The target is a type II toxin-antitoxin system mRNA interferase toxin of the RelE/StbE family.

Target sequence: MNYKAQFSEEFLKIAKKLKEKDPELLKRLQSKVEEIIKQPEHYKPLRGQMKGLRRAHVGKFVIIFKVEEDTVKFVTFKHHNHAYK

Starting nanobody binder, numbered sequentially along the chain: DVQLVESGGGLVQAGGSLRLSCAASGFTFRIYNMYWGRQAPGKGREWVSGISASDGSTAYASSVKGRFTISRDNAKNTLYLQMNNLKPEDTALYYCAKGPIYSPTPEDVDDFDYWGQGTQVTVSS

This is the structural model for those sequences.
């Protein structure tokens, strides 16, 4: 199934800042986004207050996203210490 | 590895038409905005057109609007530029470009991730 991608304003702002601050991390982020979009349901749903969301790791960082029908909605990208606040 | 390979350029008389192709590989083509640019001899790069991954919306430089049509085929990982009613001032090296993930619009952007080597279009008077 060819999932569509949607990116939140927060996600886009973080990715744009990475171009200047850490372009290598931006490359890794883009690669992980492409992996997620191929098989988004490979990543198990989170529980509790983050119910319905899923996570994927990029080193010490996490991509938070959700899957709705044929669309993957990318919510944020942040350090794992801050991802669940 | 990201590769963008343009083809379809050539020599054409004014008023003629050409269709450019850009074969893309090494990335998930369908989720990135794609663009055409051109560079005339002795001049800087000029944005020509863009197409959105999300909704297929398009944008054009004023100098080509109504004459050029951008399109994409996600099944073939290919970007196209149909150029009609060509003018001598359209003479340039035409290249396709991949936007970064944070490029939300098909309109002119300052930072492309990657661009191809280009295909030469020469329009004689």
């Amino acid at each position: 199934m060819n999932y569509k991608a949607q990116f939140s304003e927060e996600f886009l702002k973080i990715a744009k800042k990475l171009k200047e601050k850490d372009p290598e991390l931006l490359k890794r982020l883009q690669s992980k986004v492409e992996e997620i979009i191929k098989q988004p349901e490979h990543y198990k749903p989170l529980r509790g207050q983050m119910k319905g969301l899923r996570r994927a790791h990029v080193g010490k960082f996490v991509i938070i996203f959700k899957v709705e029908e044929d669309t993957v909605k990318f919510v944020t990208f942040k350090h794992h210490n801050h991802a669940y606040k | 590895d990201v590769q963008l390979v343009e083809s379809g350029g050539g020599l054409v008389q004014a008023g003629g038409s050409l269709r450019l192709s850009c074969a893309a590989s090494g990335f998930t083509f369908r989720i990135y905005n794609m663009y055409w640019g051109r560079q005339a001899p002795g001049k800087g790069r000029e944005w020509v057109s863009g197409i959105s991954a999300s909704d297929g919306s398009t944008a054009y430089a004023s100098s080509v609007k109504g004459r050029f049509t951008i399109s994409r085929d996600n099944a073939k990982n290919t970007l196209y530029l149909q150029m009609n009613n060509l003018k001598p001032e359209d003479t340039a090296l035409y290249y396709c470009a991949k936007g970064p993930i944070y490029s939300p619009t098909p309109e002119d952007v300052d930072d492309f991730d990657y661009w191809g080597q280009g295909t030469q279009v020469t329009v004689s008077s």

All the structures and binding outcomes here are computed predictions, not measurements.

## Candidate 1: R30Y

In the binder's CDR1 loop, R30 rests against target N2 and hydrogen bonds to the backbone of target Y3. The R30Y variant is predicted to bind the target better.

Tyrosine keeps these contacts and also lies against Y3. Its flat ring probably gives this target loop a better surface to settle on than a flexible arginine does. R30Y is carried forward.

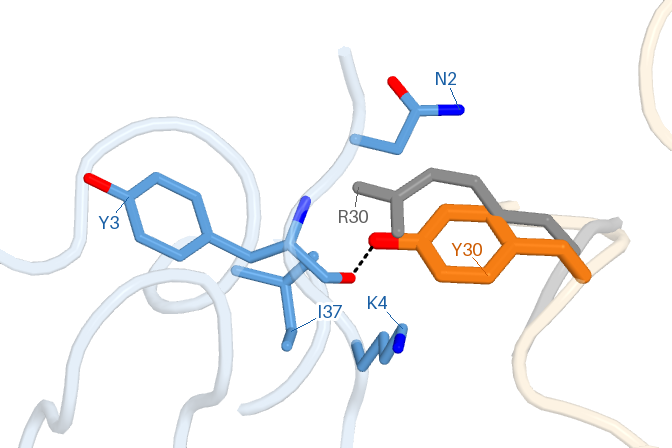
R30Y, with the old side chain in gray, the new one in orange, and target N2, Y3, K4 and I37 in blue. Dashes in these pictures mark polar contacts in a single prediction; some don't hold up in repeat predictions, and the text doesn't count them.

## Candidate 2: T28D and P100E

Binder T28 sits against target E34, hydrogen bonding to it through both backbone and side chain, while P100 in CDR3 only grazes target Q30. With T28D and P100E, the model expects a far poorer binder than the best design so far.

No reliable pose emerges, so there are no new contacts to read. An aspartate beside E34 could be repelled, and losing the proline could loosen CDR3, but the effects cannot be separated. Both mutations are dropped.

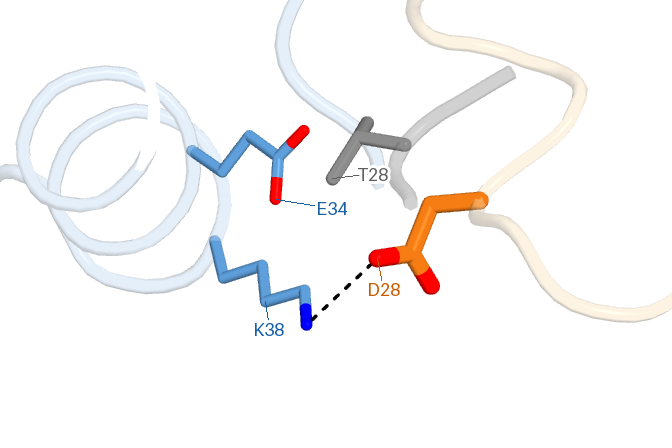
T28D, shown with target E34 and K38.

## Candidate 3: T28V

This mutation swaps the hydroxyl of binder T28, which hydrogen bonds to target E34, for a methyl group. The T28V substitution enhances predicted affinity for the target.

Valine still leans on E34 and keeps the backbone hydrogen bond. The side-chain bond appears dispensable, perhaps because water competes for it, and a small nonpolar group seems to suit this stretch of target helix. T28V joins R30Y in the best design so far.

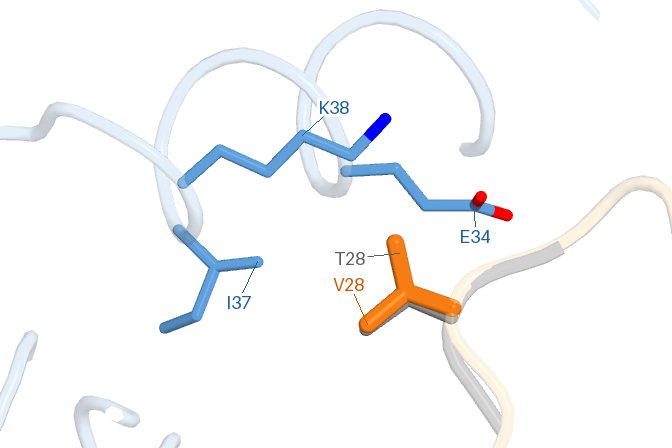
T28V beside target E34, I37 and K38.

## Candidate 4: I101F

In CDR3, binder I101 nestles against target F7 and Q30, and its backbone hydrogen bonds to Q30. The I101F variant is modelled to bind the target worse.

The ring reaches further, adding target F11, A15, L26 and L29, but the backbone hydrogen bond disappears and neighboring binder Y102 loses target L12 and K19. The extra bulk probably shifts the loop out of position. I101 stays.

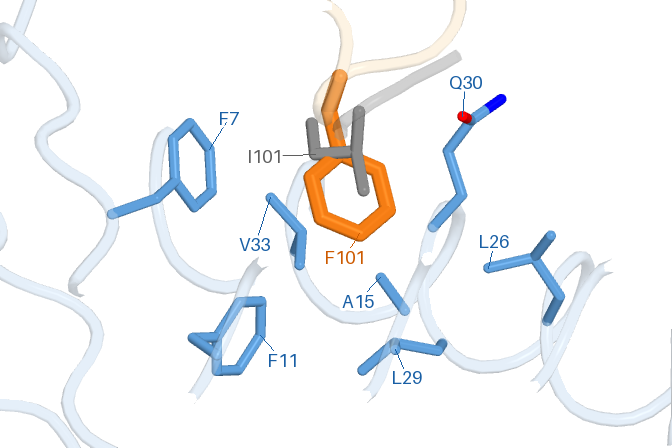
I101F among target F7, F11, A15, L26, L29, Q30 and V33.

## Candidate 5: I101W

Tryptophan now replaces binder I101, the residue lying against target F7 and Q30. I101W likely makes a far poorer binder than the best design so far, according to the model.

The indole adds target F11, L12, A15 and L29, and a side-chain hydrogen bond to Q30 replaces the backbone one. Meanwhile, binder Y102 loses target L12, and binder D113 loses its hydrogen bond to target Q30. Again, a large ring seems to win contacts at its neighbors' expense, and it is not kept.

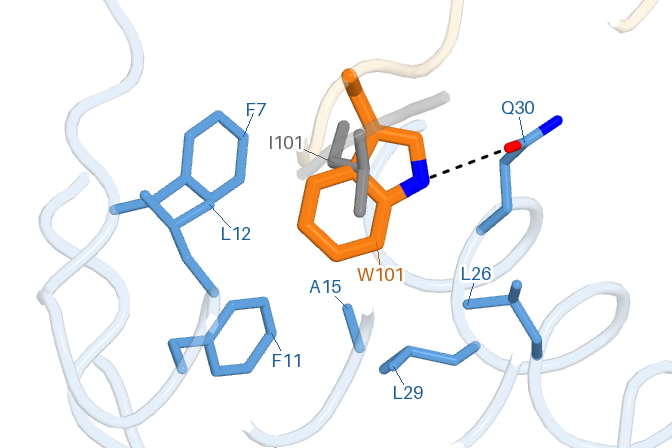
I101W with target F7, F11, L12, A15, L26, L29 and Q30.

## Candidate 6: Y114N

Binder Y114, at the end of CDR3, only brushes target K27. The Y114N substitution is computed to be about neutral for affinity.

Asparagine makes no lasting contact with the target, and the unchanged outcome suggests that the ring contributes little to binding. With nothing gained, the design keeps Y114.

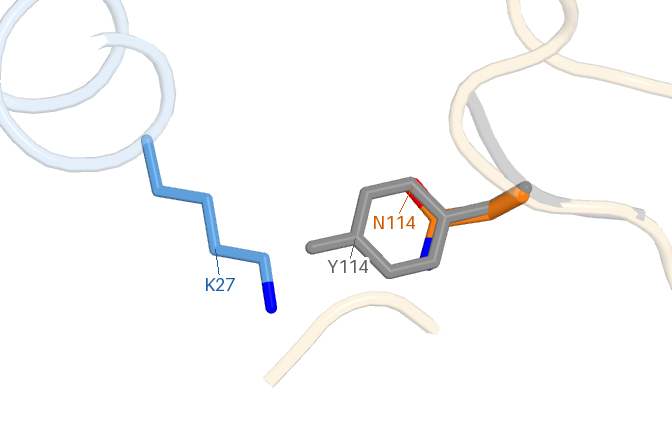
Y114N near target K27.

## Candidate 7: S54K and P104H

Neither binder S54 in CDR2 nor P104 in CDR3 is in regular contact with the target. The variant carrying S54K and P104H is predicted to bind better.

The new residues make no consistent contact either, so the interface does not explain the gain, and neither mutation can be credited alone. Both are carried forward alongside T28V and R30Y.

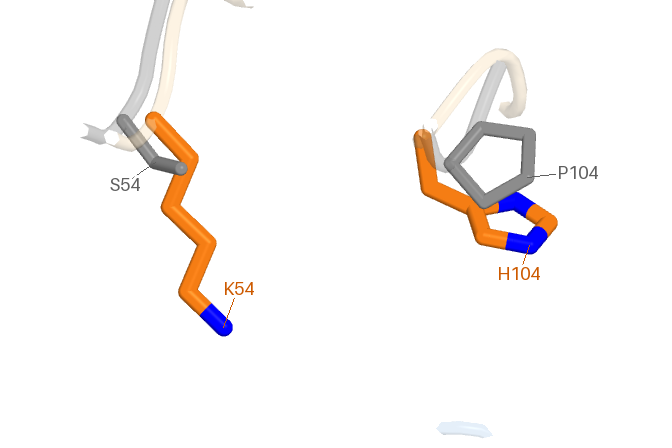
P104H and S54K, with no target residue close enough to be drawn.

## Candidate 8: K98H

Binder K98, at the base of CDR3, makes only glancing contact with target Q30. With K98H, the binder is expected to be poorer than the best design so far.

Histidine does not stay in touch with the target. Losing so faint a contact is a thin explanation, and lysine may instead help support the loop's shape. K98 is retained.

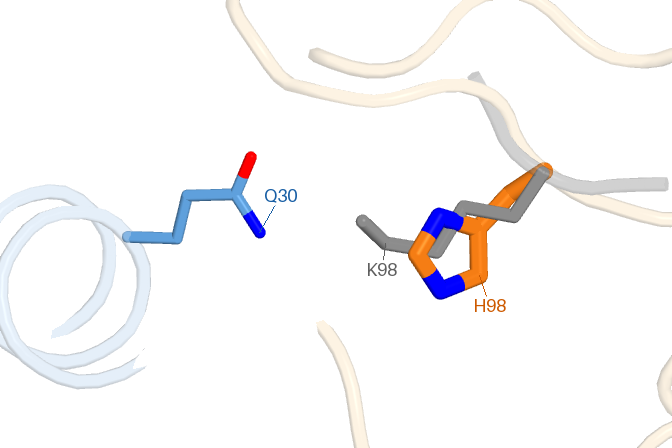
K98H, shown with target Q30.

## Candidate 9: Y32H

Binder Y32 in CDR1 presses against target E34 and hydrogen bonds to it. The Y32H substitution sharply reduces predicted affinity.

Histidine still hydrogen bonds to E34 but loses the close packing. Binder I101 also shifts, leaving target F7 for F11, A15 and L29. The larger tyrosine ring probably helps seat both loops, which the hydrogen bond alone does not seem to do. Y32 stays.

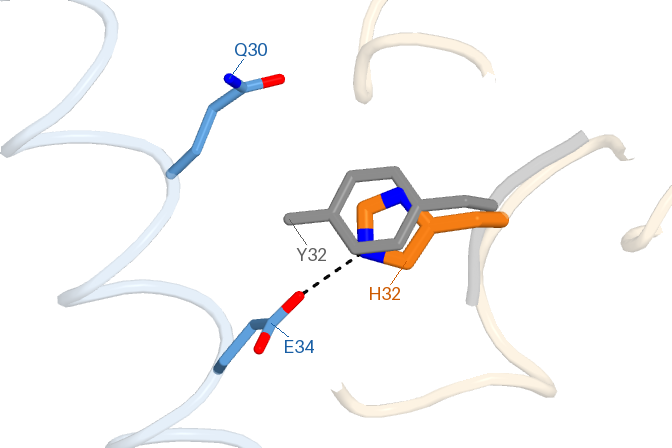
Y32H next to target Q30 and E34.

## Candidate 10: Y30N

Binder Y30 lies against target N2 and Y3 and hydrogen bonds to the Y3 backbone. The Y30N variant binds the target worse in the model.

Asparagine preserves the hydrogen bond but gives up the packing. New contacts elsewhere, binder H104 on target L12 and a salt bridge from binder D111 to target K19, do not make up for it. This supports the idea that tyrosine's advantage lies in its broad ring, and Y30 remains.

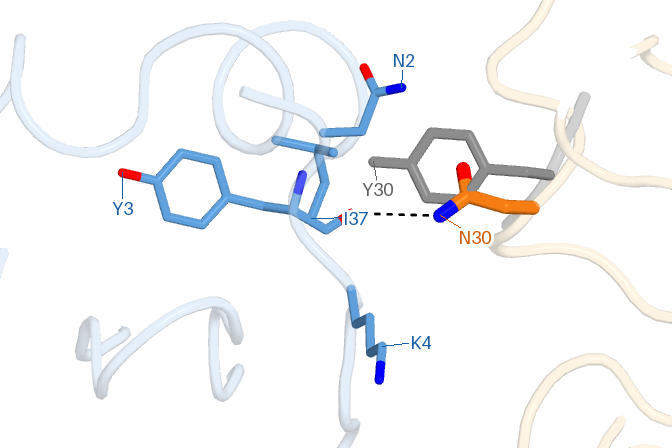
Y30N with target N2, Y3, K4 and I37.

## Candidate 11: I101Y

This candidate puts tyrosine in place of binder I101, which touches target F7 and Q30 and forms a backbone hydrogen bond to Q30. I101Y is predicted to give a far poorer binder than the best design so far.

Tyrosine contacts target F7, F11 and Q30, but the backbone bond is gone, as with the other aromatics. Bulk is again the likely problem, possibly compounded by a hydroxyl in largely nonpolar surroundings. The mutation is discarded.

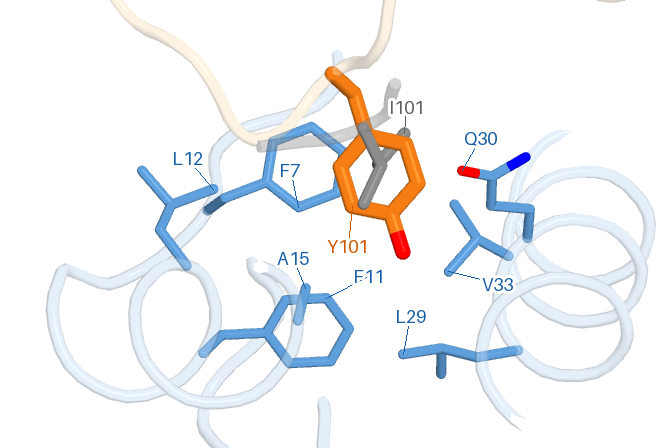
I101Y among target F7, F11, L12, A15, L29, Q30 and V33.

## Candidate 12: Y30H and D113E

Binder Y30 covers target N2 and Y3, while binder D113 hydrogen bonds to target Q30. Together, the Y30H and D113E substitutions reduce computed affinity.

Glutamate maintains the bond to Q30. Histidine keeps the bond to the Y3 backbone but no longer fits snugly against N2 and Y3. The resemblance to Y30N makes that loss a plausible cause, though the longer acid at 113 could also contribute. Neither mutation is kept.

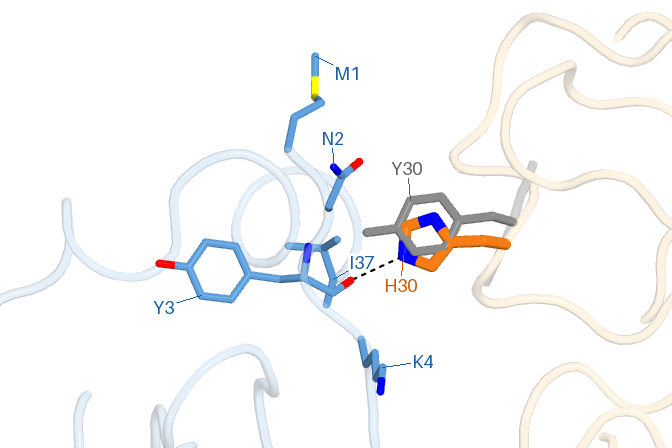
Y30H beside target M1, N2, Y3, K4 and I37.

## Candidate 13: Y102R

Binder Y102 lies along a target helix, touching L12, A15, K16 and K19. The Y102R variant is expected to bind the target far worse.

Arginine holds on to only K16, and it brings a positive charge close to that lysine. Lost nonpolar contact and charge repulsion probably both count against it. The design keeps Y102.

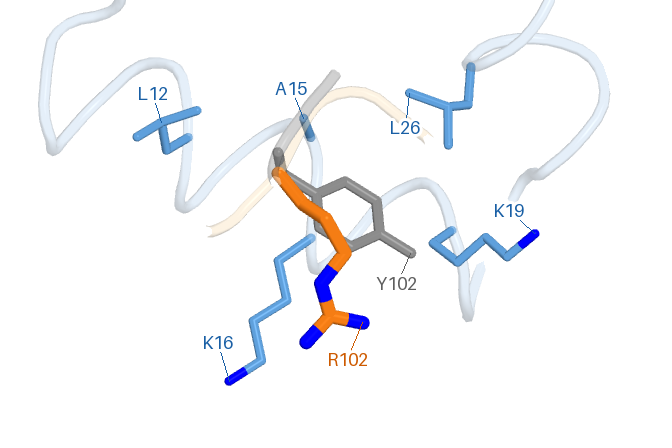
Y102R with target L12, A15, K16, K19 and L26.

## Candidate 14: F27N

Binder F27 in CDR1 scarcely reaches target E34. With F27N, the model points to a far poorer binder than the best design so far.

Asparagine just skims target K38, and neighboring binder V28 loses its backbone hydrogen bond to E34. Phenylalanine here often tucks into the body of a nanobody, so it likely holds CDR1 in the shape the interface needs. F27 stays.

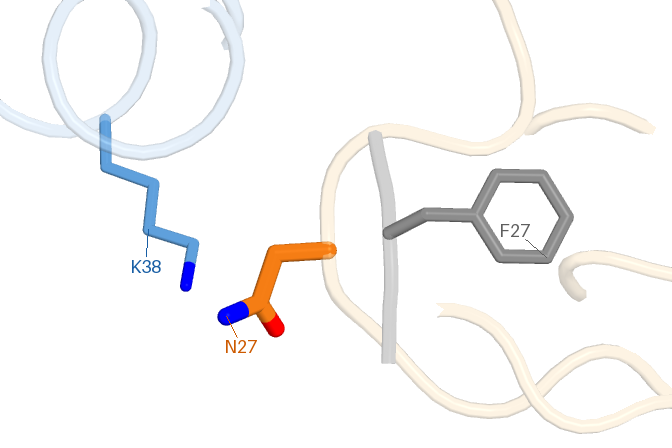
F27N near target K38, with the old binder laid onto the new pose.

## Candidate 15: I101T

Binder I101, set against target F7 and Q30, becomes threonine, which is similarly branched but smaller and polar. The I101T substitution greatly reduces modelled affinity.

The complex has no dependable predicted arrangement, so contacts cannot explain the result. Threonine is plausibly too short and too polar for the hydrophobic patch around F7. It is not carried forward.

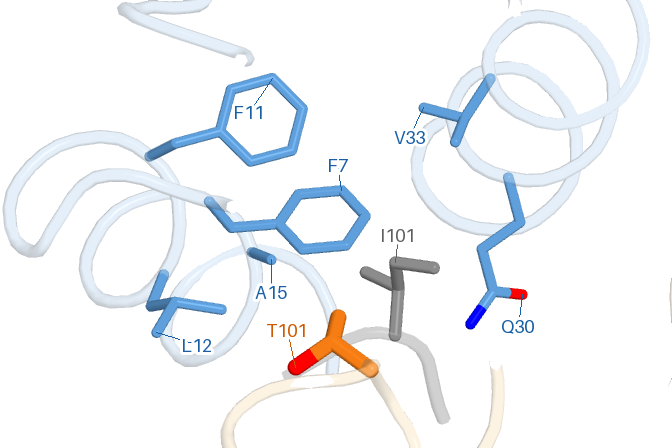
I101T, shown with target F7, F11, L12, A15, Q30 and V33.

## Candidate 16: I101W in a new background

Tryptophan again replaces binder I101 at target F7 and Q30, this time in a design that includes S54K and P104H. This I101W variant is predicted to bind the target worse.

The ring adds target F11, A15 and L29, and again trades the backbone bond to Q30 for a side-chain one. Binder Y102 loses target L12, and binder Y30 loses its packing against target N2 and Y3. The penalty is milder than before, but the bulk still seems to unseat other contacts. I101 remains.

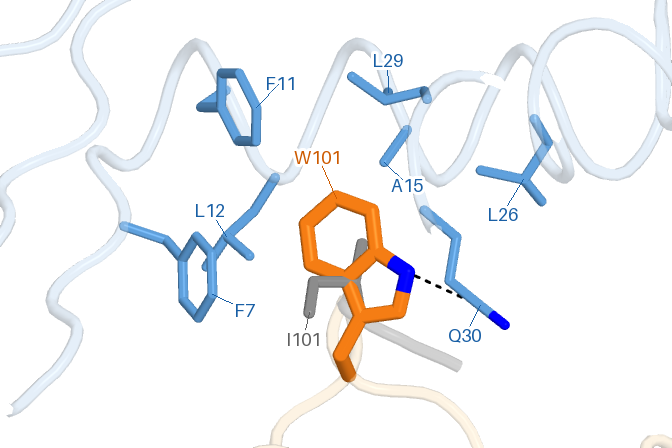
I101W among target F7, F11, L12, A15, L26, L29 and Q30.

## Candidate 17: Y102W

A larger aromatic takes the place of binder Y102, which spans target L12, A15, K16 and K19. Y102W is computed to make a far poorer binder than the best design so far.

Tryptophan keeps A15, K16 and K19 but exchanges L12 for target L26, and binder D111 gains a salt bridge to K19. These modest changes do not fully explain so large a drop, though the site may prefer tyrosine's shape and its contact with L12. The mutation is dropped.

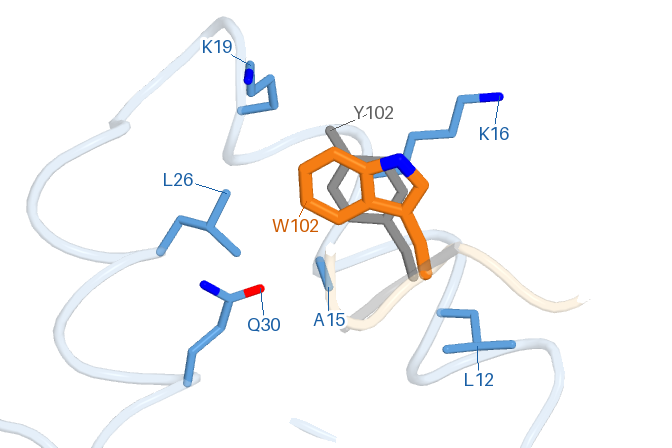
Y102W beside target L12, A15, K16, K19, L26 and Q30.

## Candidate 18: V28T and Y30I

Binder V28 now touches target I37 as well as E34, and binder Y30 rests on target N2 and Y3. Combined, the V28T and Y30I substitutions strongly reduce predicted affinity.

Threonine regains its side-chain hydrogen bond to E34 but loses I37. Isoleucine hardly meets Y3 and makes no bond to its backbone. Candidate 3 suggests that returning to threonine costs something, and losing the tyrosine probably adds to that, although Y30I is not tested alone. Neither is kept.

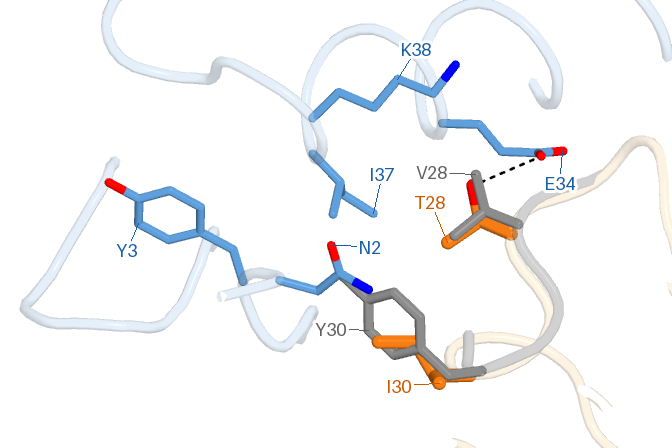
V28T and Y30I with target N2, Y3, E34, I37 and K38.

## The final design and what this target wants

The best design overall is candidate 7, which carries T28V, R30Y, S54K and P104H. It is predicted to bind far better than the starting nanobody, and its interface is modelled with confidence.

Final sequence: DVQLVESGGGLVQAGGSLRLSCAASGFVFYIYNMYWGRQAPGKGREWVSGISAKDGSTAYASSVKGRFTISRDNAKNTLYLQMNNLKPEDTALYYCAKGPIYSHTPEDVDDFDYWGQGTQVTVSS

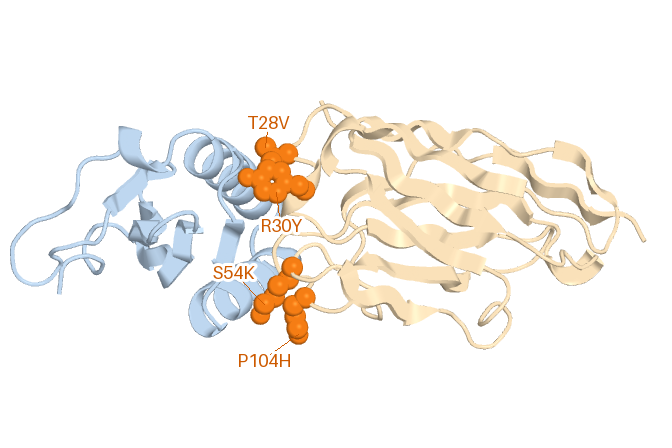
The whole final complex, with the target in pale blue, the binder in pale orange, and side chains that differ from the start as orange spheres.

In CDR1, the predictions favor close packing alongside hydrogen bonds. Binder position 28 does best with a small nonpolar valine against target E34 and I37, its backbone bonded to E34. Tyrosine is preferred at binder position 30, against target N2 and Y3, and at position 32, against target E34. Designs with smaller polar residues at these tyrosines fare worse even when the hydrogen bonds survive.

In CDR3, the predictions favor a medium-sized hydrophobic isoleucine at 101, which meets target F7 while keeping a backbone bond to target Q30. Tyrosine suits binder position 102, along the target helix from L12 to K19, and binder D113 supplies a further hydrogen bond to Q30. Binder F27 and K98 are worth keeping despite their faint contacts, and the K54 and H104 pair helps for reasons the contacts do not reveal.

The changes to avoid, on these predictions, are an aromatic or a small polar residue at 101, arginine or tryptophan at 102, and the combination of acids at 28 and 100. A side chain that touches more of this target is not favored when it dislodges the contacts already in place.